The binder covers a surface made of helices and a neighbouring strand on a Roadblock/LAMTOR2 domain-containing protein from Nocardiopsis. All structures, and all verdicts on binding, come from computation rather than measurement.

Target sequence: MHTSTAPLAHQKNGRLAPRLTRFRDEHRLGDVVLFDDDGVVIAFAGGDEVPVNPRTQMRAEQAGALYQRLLSMTQAVPCALWRKGAGLRGEVAQLITLTYGAGGGPARPGAGWPVVVYPVVETIGLVADAPPRPDGSALELPDLGRHLVLLGEALRPLVETA

Starting binder, a 78-residue minibinder: PATLPIEVSADADGKLVLRVDADDVRRAYRGRVDPDDFRDVMAEFFEGLEGATVEASRTPDGVLELVIDAEELNRLLN

This is the structural model for those sequences.
Amino acid sequence: MHTSTAPLAHQKNGRLAPRLTRFRDEHRLGDVVLFDDDGVVIAFAGGDEVPVNPRTQMRAEQAGALYQRLLSMTQAVPCALWRKGAGLRGEVAQLITLTYGAGGGPARPGAGWPVVVYPVVETIGLVADAPPRPDGSALELPDLGRHLVLLGEALRPLVETA
Amino acid sequence: PATLPIEVSADADGKLVLRVDADDVRRAYRGRVDPDDFRDVMAEFFEGLEGATVEASRTPDGVLELVIDAEELNRLLN
């Protein structure tokens, strides 16, 4: 299902990217990506830079596609469990946090850093990761979750424009 | 809001691995959900992807594990 046209998506990206970039910089995060229910990137941190870093854009597109699938899975689970008789009709998990394995990427098993996916609205997801900072400090999963919820709530009016 | 940590990683072959603690499932759903049913529902979701093969298990330590081999996802991980 397609929920926007190219002019609207472009307009939202132009207003959203600076906000995501500031959020990334304020909390020293890795990628920050806003995506729709088809996994298409609406905006990403660094998307307002001139020129846009091609590797950052590629990572954002990969994140949108992957995390849309994971978010969709978590949203489908209550319906499937209800069909199996679990008594969950009308219950939906509000925040499902994902911890990225091994060294900030799927290719390095054994250690990971936090990744959180947050459903801003039914059709719009937000994902951010928090790789180790250059000074060796690390943002913990509960703190990343809190930051993302606050960002998601601040973004809600912008993504709900009609 | 209920939270459910799910570990996302890749195995040595580049396949997507999802791990979730059965106790976390019980907590997130207030004991109403059998963790094995949760795991099976997750597996069914990914089995719906084109060309997907899903191996589902539960470790002796109570970790639900899915190893997912799907062309769509493998491209994203590599």

Each round changes the best design so far and is compared with it.

## Round 1

F38D + L49K alters the binder's second helix, where Phe38 rests on the target's Val77 and Leu49 grazes its Arg69. What is the net effect on binding?

A large predicted loss, with no reliable placement of the binder. Putting a charge against nonpolar Val77 is a plausible cause, though Lys49 might also repel Arg69.

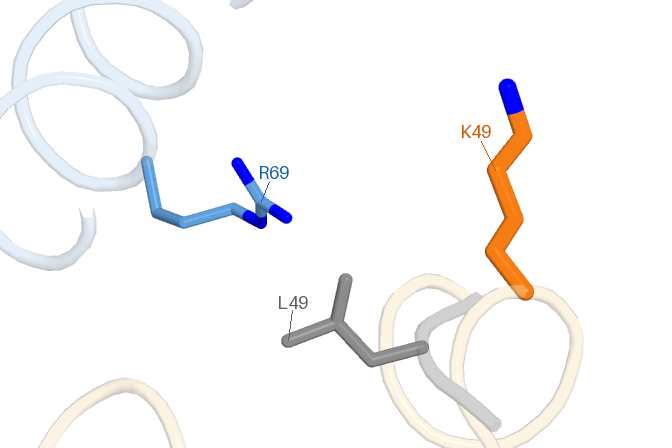
L49K overlaid on the earlier pose, with the old side chain gray, the new one orange and the target's Arg69 blue. Dashes in these pictures mark polar contacts in a single prediction; the text counts only contacts that most of the models share.

## Round 2

In the binder's first strand, Val8 contacts the target's Tyr100 and bonds to its Gly101 backbone; in the second helix, Val41 meets the target's Val77, Ala80 and Leu81. True or false: V8I + V41Q weakens binding.

False: predicted binding strengthens, and both changes are kept. Ile8 additionally reaches the target's Leu70 and Leu98 and bonds to its Thr99 backbone, while Gln41 retains Val77 and Leu81. Fuller nonpolar packing may help, though neither change is tested alone.

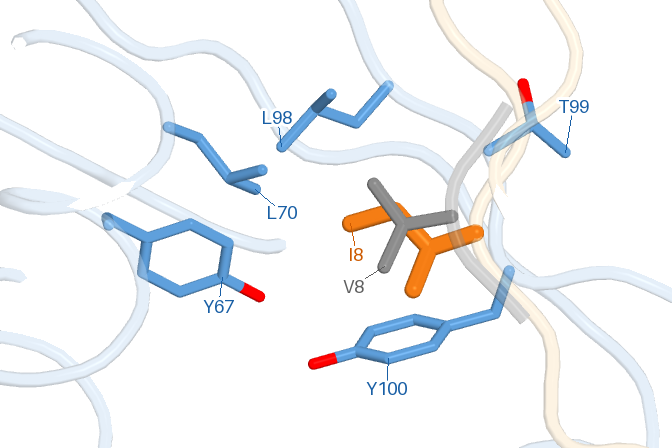
V8I with the target's Leu70, Leu98 and Tyr100.

## Round 3

Binder Leu4 forms backbone hydrogen bonds with the target's Leu95 and Thr97, and binder Met42 lies against its Met73. Does L4K + M42L improve binding?

No, the prediction is a severe regression, without a trustworthy pose. Either a charge beside the paired strands or a shorter, branched side chain at Met73 could be responsible.

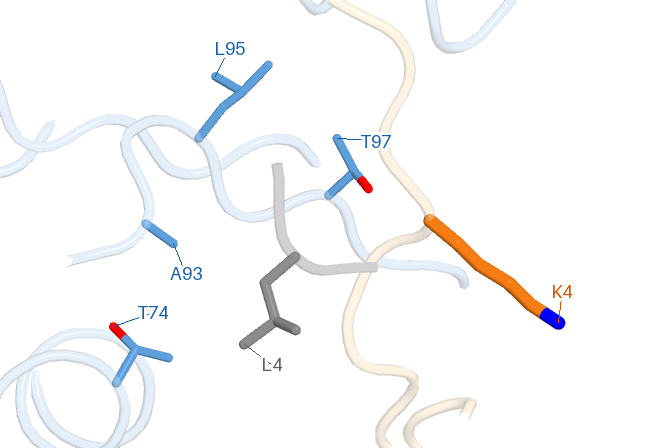
L4K overlaid on the earlier pose, near the target's Leu95 and Thr97.

## Round 4

Binder Ile8 touches the target's Leu70, Leu98 and Tyr100; Phe45 covers its Ser72, Met73 and Ala76; and Leu76 meets its Ala65 and Leu66. What does I8A + F45L + L76V do to binding?

Computed binding falls sharply. Ala8 makes only backbone bonds, Leu45 keeps only Met73, and Val76 only Ala65. All three side chains shrink, probably leaving nonpolar surface poorly covered.

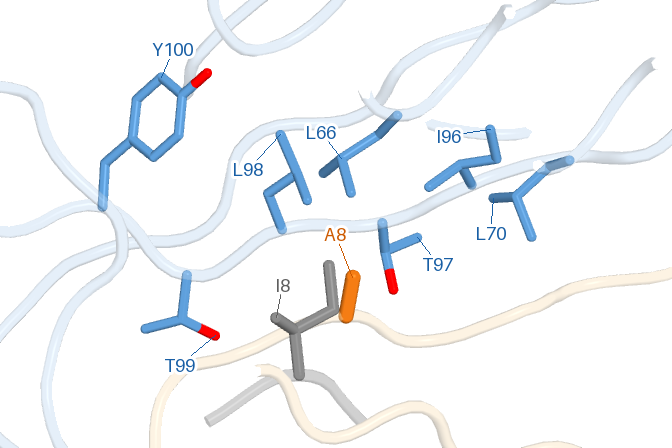
I8A with the target's Leu70, Leu98 and Tyr100.

## Round 5

Binder Ser9 skims the target's Gly101, while binder Leu49 brushes its Arg69 and Glu72 forms a salt bridge with that arginine. True or false: S9T + L49E + E72D weakens binding.

False: the model favors it, and all three changes carry forward. Thr9 and Asp72 touch the target lightly, and Glu49 has no lasting contact. The unchanged binder Glu50 now bridges to Arg69, perhaps a better arrangement of charges.

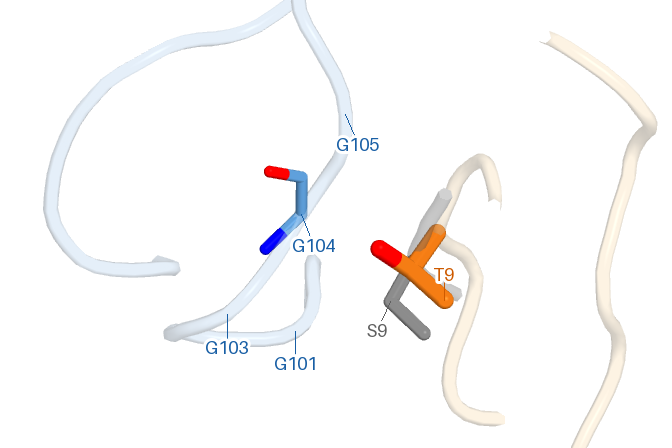
S9T beside the target's Gly101, Gly103 and Gly104.

## Round 6

Asp21, in the binder's second strand, has no regular partner on the target. Is D21H an improvement?

No, predicted binding is about the same, and Asp21 stays. His21 also lies clear of the target, which probably explains the indifference.

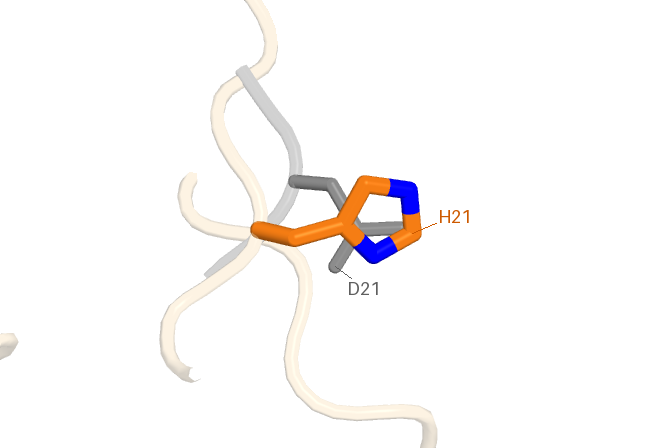
D21H, with no target residue close enough to draw.

## Round 7

Pro5, in the binder's first strand, just reaches the target's Thr97. What is the net effect of P5N?

Essentially none is predicted, so Pro5 remains. Asn5 hydrogen-bonds to Thr97, and binder Leu4 regains its backbone bond there. Such bonds may merely replace bonds to water.

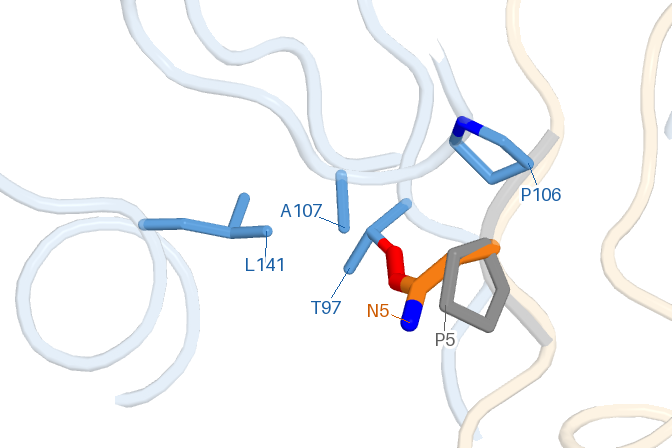
P5N with the target's Thr97, Pro106 and Ala107.

## Round 8

Binder Ala10 grazes the target's Gly104, while binder Arg32 and Glu50 form salt bridges with its Glu91 and Arg69, respectively. True or false: A10I + R32F + E50K weakens binding.

True, according to the prediction. Phe32 and Lys50 have no stable contacts, and Ile10 only skims the target around Tyr100. Losing the salt bridges is the likeliest cost.

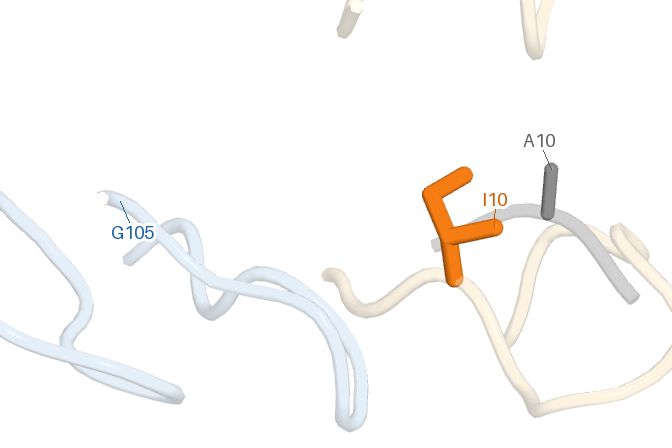
A10I near the target's Gly105.

## Round 9

Arg30, in a binder loop, makes a salt bridge with the target's Glu91. Does R30K improve binding?

No, computed binding is neither better nor worse, and Arg30 stays. Lys30 hardly reaches Glu91, so the positive charge may suffice, or this bridge may matter little.

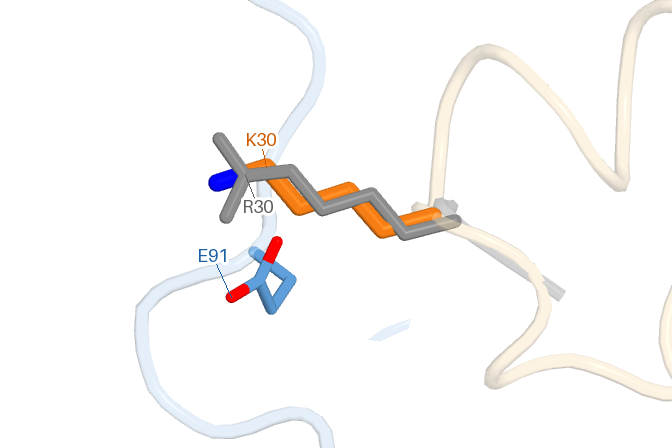
R30K with the target's Glu91.

## Round 10

Ala10, in the binder's first strand, has only a glancing contact with the target's Gly104. How does A10R affect binding?

It brings a predicted gain and is kept. Arg10 holds no persistent contact, but binder Leu77 now settles against the target's Arg59 and Gln62, with a backbone hydrogen bond to the latter. The benefit seems indirect, by a route the contacts do not reveal.

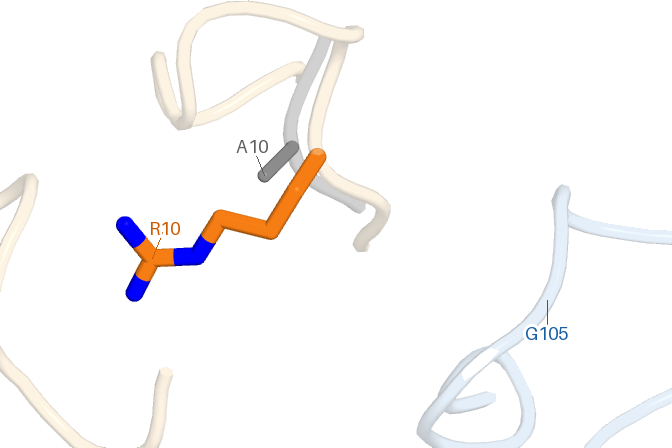
A10R near the target's Gly105.

## Round 11

Pro1, at the binder's N-terminus, leans on the target's Gln94. True or false: P1M weakens binding.

True, it is expected to bind less well. Met1 still meets Gln94, but binder Leu77 gains the target's Leu66 while losing Arg59 and the bond to Gln62. Rigid proline may help hold the binder in position.

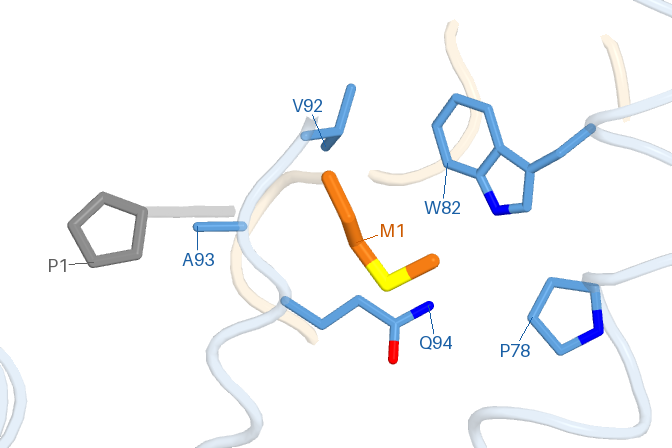
P1M, with the old binder overlaid on the new pose, near the target's Trp82 and Gln94.

## Round 12

Gln41, in the binder's second helix, lies against the target's Val77 and Leu81. Is Q41L an improvement?

No, it is a predicted regression. Leu41 touches the same residues, so the contacts leave the loss unexplained. A polar tip may suit this spot near the target's Lys84.

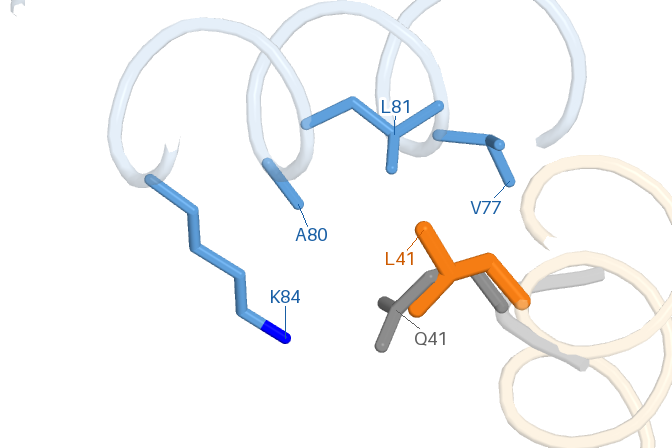
Q41L with the target's Val77, Ala80, Leu81 and Lys84.

## Round 13

Ala28, in the binder's first helix, has no consistent target contact; Leu76, near its C-terminus, meets the target's Gln62, Ala65 and Leu66. What is the net effect of A28V + L76M?

A loss in modelled binding, although the contacts are unchanged. Valine is less suited to helices than alanine, and flexible methionine costs more to hold still, so either could contribute.

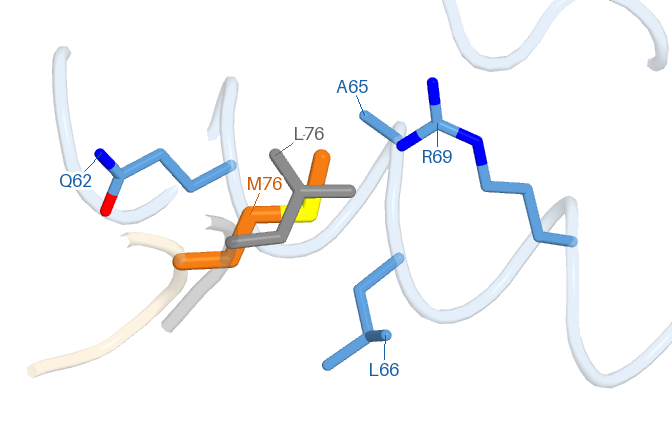
L76M with the target's Gln62, Ala65 and Leu66.

## Round 14

Binder Leu18, in the second strand, contacts the target's Leu70, and binder Val33, in a loop, brushes its Leu81. True or false: L18F + V33L weakens binding.

True, and greatly so in the prediction. Phe18 keeps Leu70 and Leu33 engages Leu81 more fully, but binder Pro1, Leu73 and Leu76 each lose contact with a partner. The added bulk may push the binder out of position.

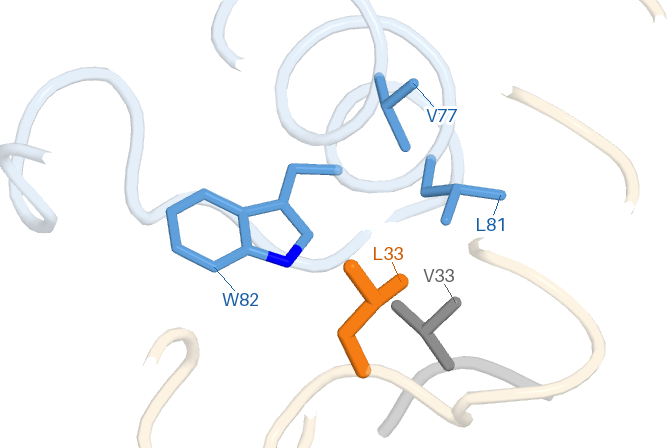
V33L with the target's Val77, Leu81 and Trp82.

## Round 15

Binder Glu50 pairs with the target's Arg69, and binder Leu76 sits against its Gln62, Ala65 and Leu66. Does E50A + L76I improve binding?

No, computed binding is far worse. Ala50 cannot form the salt bridge, Ile76 misses Leu66, and binder Leu77 leaves the target's Arg59 and Gln62. Added backbone bonds between the strands apparently cannot compensate.

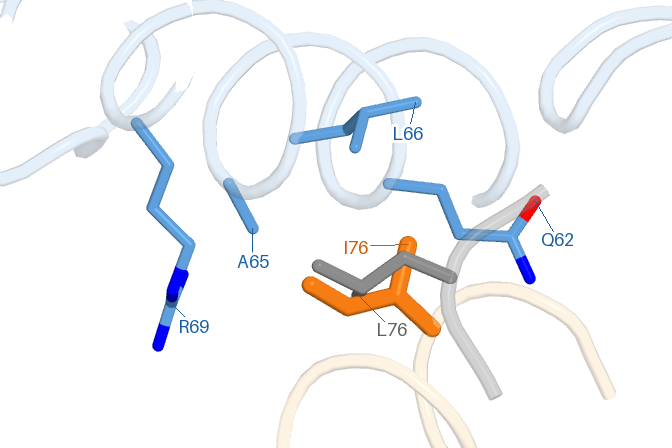
L76I with the target's Gln62, Ala65, Leu66 and Arg69.

## Round 16

Binder Leu4 lightly touches the target's strand from Leu95 to Thr97, and Tyr29, in the binder's first helix, rests on its Pro78. What follows from L4F + Y29N?

A steep predicted loss. Both new residues make only faint contacts, including with the target's Val92, and binder Leu76 and Leu77 lose contacts too. Removing the ring from Pro78 may matter, as may crowding by Phe4.

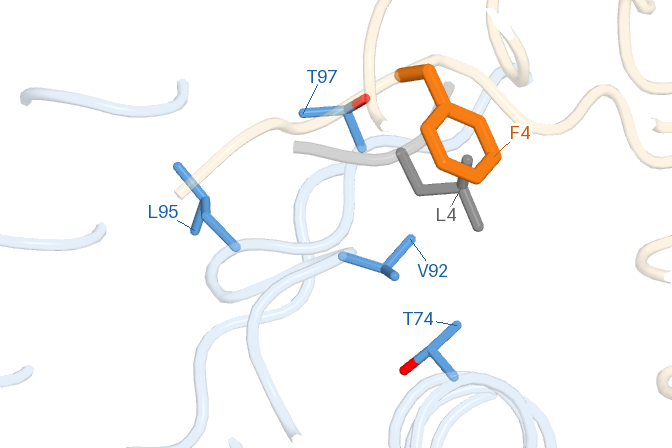
L4F with the target's Val92, Leu95 and Thr97.

## Round 17

Binder Arg32 now lies against the target's Trp82, while binder Leu76 and Leu77 together cover its Arg59, Gln62, Ala63, Ala65, Leu66 and Tyr67. True or false: R32K + L76K + L77A weakens binding.

True, the modelled binding is much weaker. Lys32 bridges to the target's Glu91, but Lys76 and Ala77 disengage, and binder Glu49 replaces Glu50 at the target's Arg69. Losing the nonpolar anchor probably dominates.

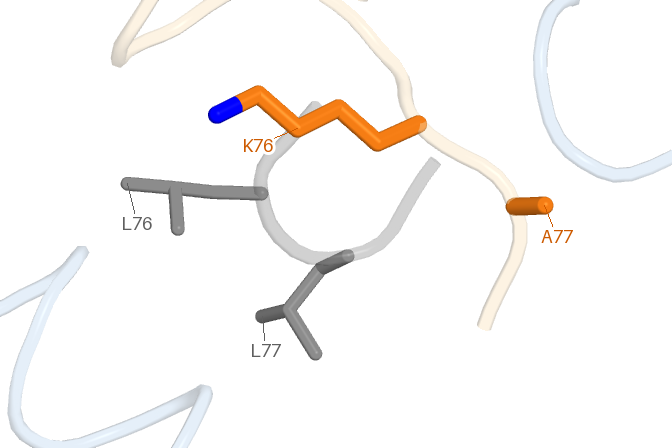
L77A + L76K, with the old binder overlaid on the new pose and no target residue close enough to draw.

## Round 18

Thr3, in the binder's first strand, skims the target's Leu95, and Phe46, in the second helix, presses on its Met73. Is T3D + F46W an improvement?

No, a large regression is predicted. Asp3 meets the target's Ile96 and Trp46 adds its Arg69, but binder Leu18 moves from the target's Leu70 to Met73. The larger ring may disrupt packing, and aspartate is a poor strand former.

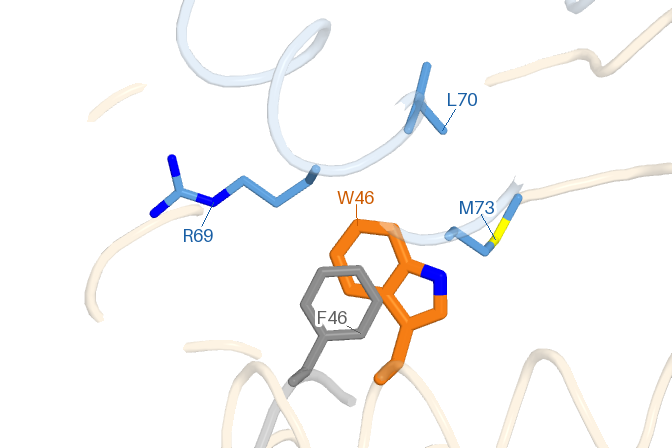
F46W with the target's Arg69, Leu70 and Met73.

## Round 19

Arg32, in a binder loop, rests against the target's Trp82. What is the net effect of R32D?

A large computed loss. Asp32 only grazes the target's Leu88, and binder Pro1 and Leu77 lose contacts as well. A short acidic side chain probably cannot cover the tryptophan ring and may be repelled by the target's Glu91.

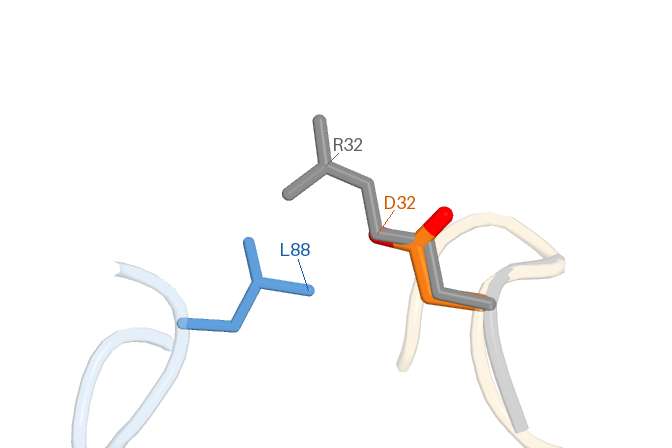
R32D, with the old binder overlaid on the new pose, near the target's Leu88.

## What this target wants

The best design overall comes from round 10 and carries V8I + S9T + A10R + V41Q + L49E + E72D. It is predicted to bind far better than the starting binder, with a confidently modelled interface.

Final sequence: PATLPIEITRDADGKLVLRVDADDVRRAYRGRVDPDDFRDQMAEFFEGEEGATVEASRTPDGVLELVIDAEDLNRLLN

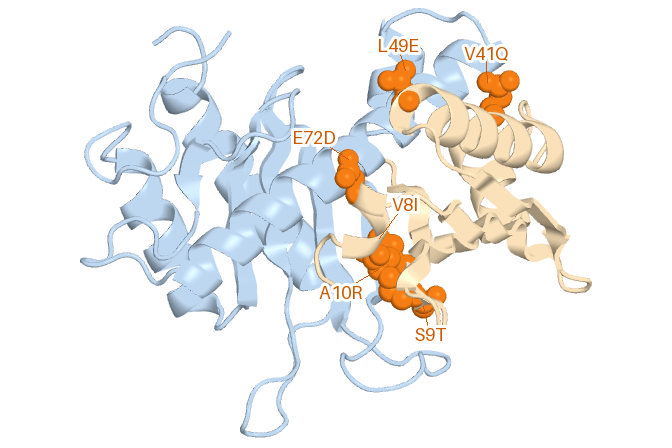
The final complex, with the target pale blue, the binder pale orange and side chains that differ from the start as orange spheres.

The predictions favor close nonpolar cover of the target's helical surface. Binder Ile8 and Leu18 meet the target's Leu70; Met42, Phe45 and Phe46 surround its Met73; and Phe38 covers its Val77 and Leu81. Binder Leu76 and Leu77 anchor the stretch from the target's Arg59 to Tyr67. Variants that shrink, enlarge or add charge to these side chains fare worse in the models, although always with several changes at once.

Around that core, the predictions favor an acid at binder position 50 facing the target's Arg69, and an aromatic at 29 against its Pro78. Single changes give the clearest support, favoring binder Arg32 over aspartate, Gln41 over leucine, Pro1 over methionine and Arg10 over alanine. Binder positions 5, 21 and 30 tolerate the alternatives tried.

The models argue against placing an acid at binder position 32 or loosening the C-terminal leucines. They also caution against chasing extra hydrogen bonds along the target's strand, since those bonds appear without any assured gain in predicted binding.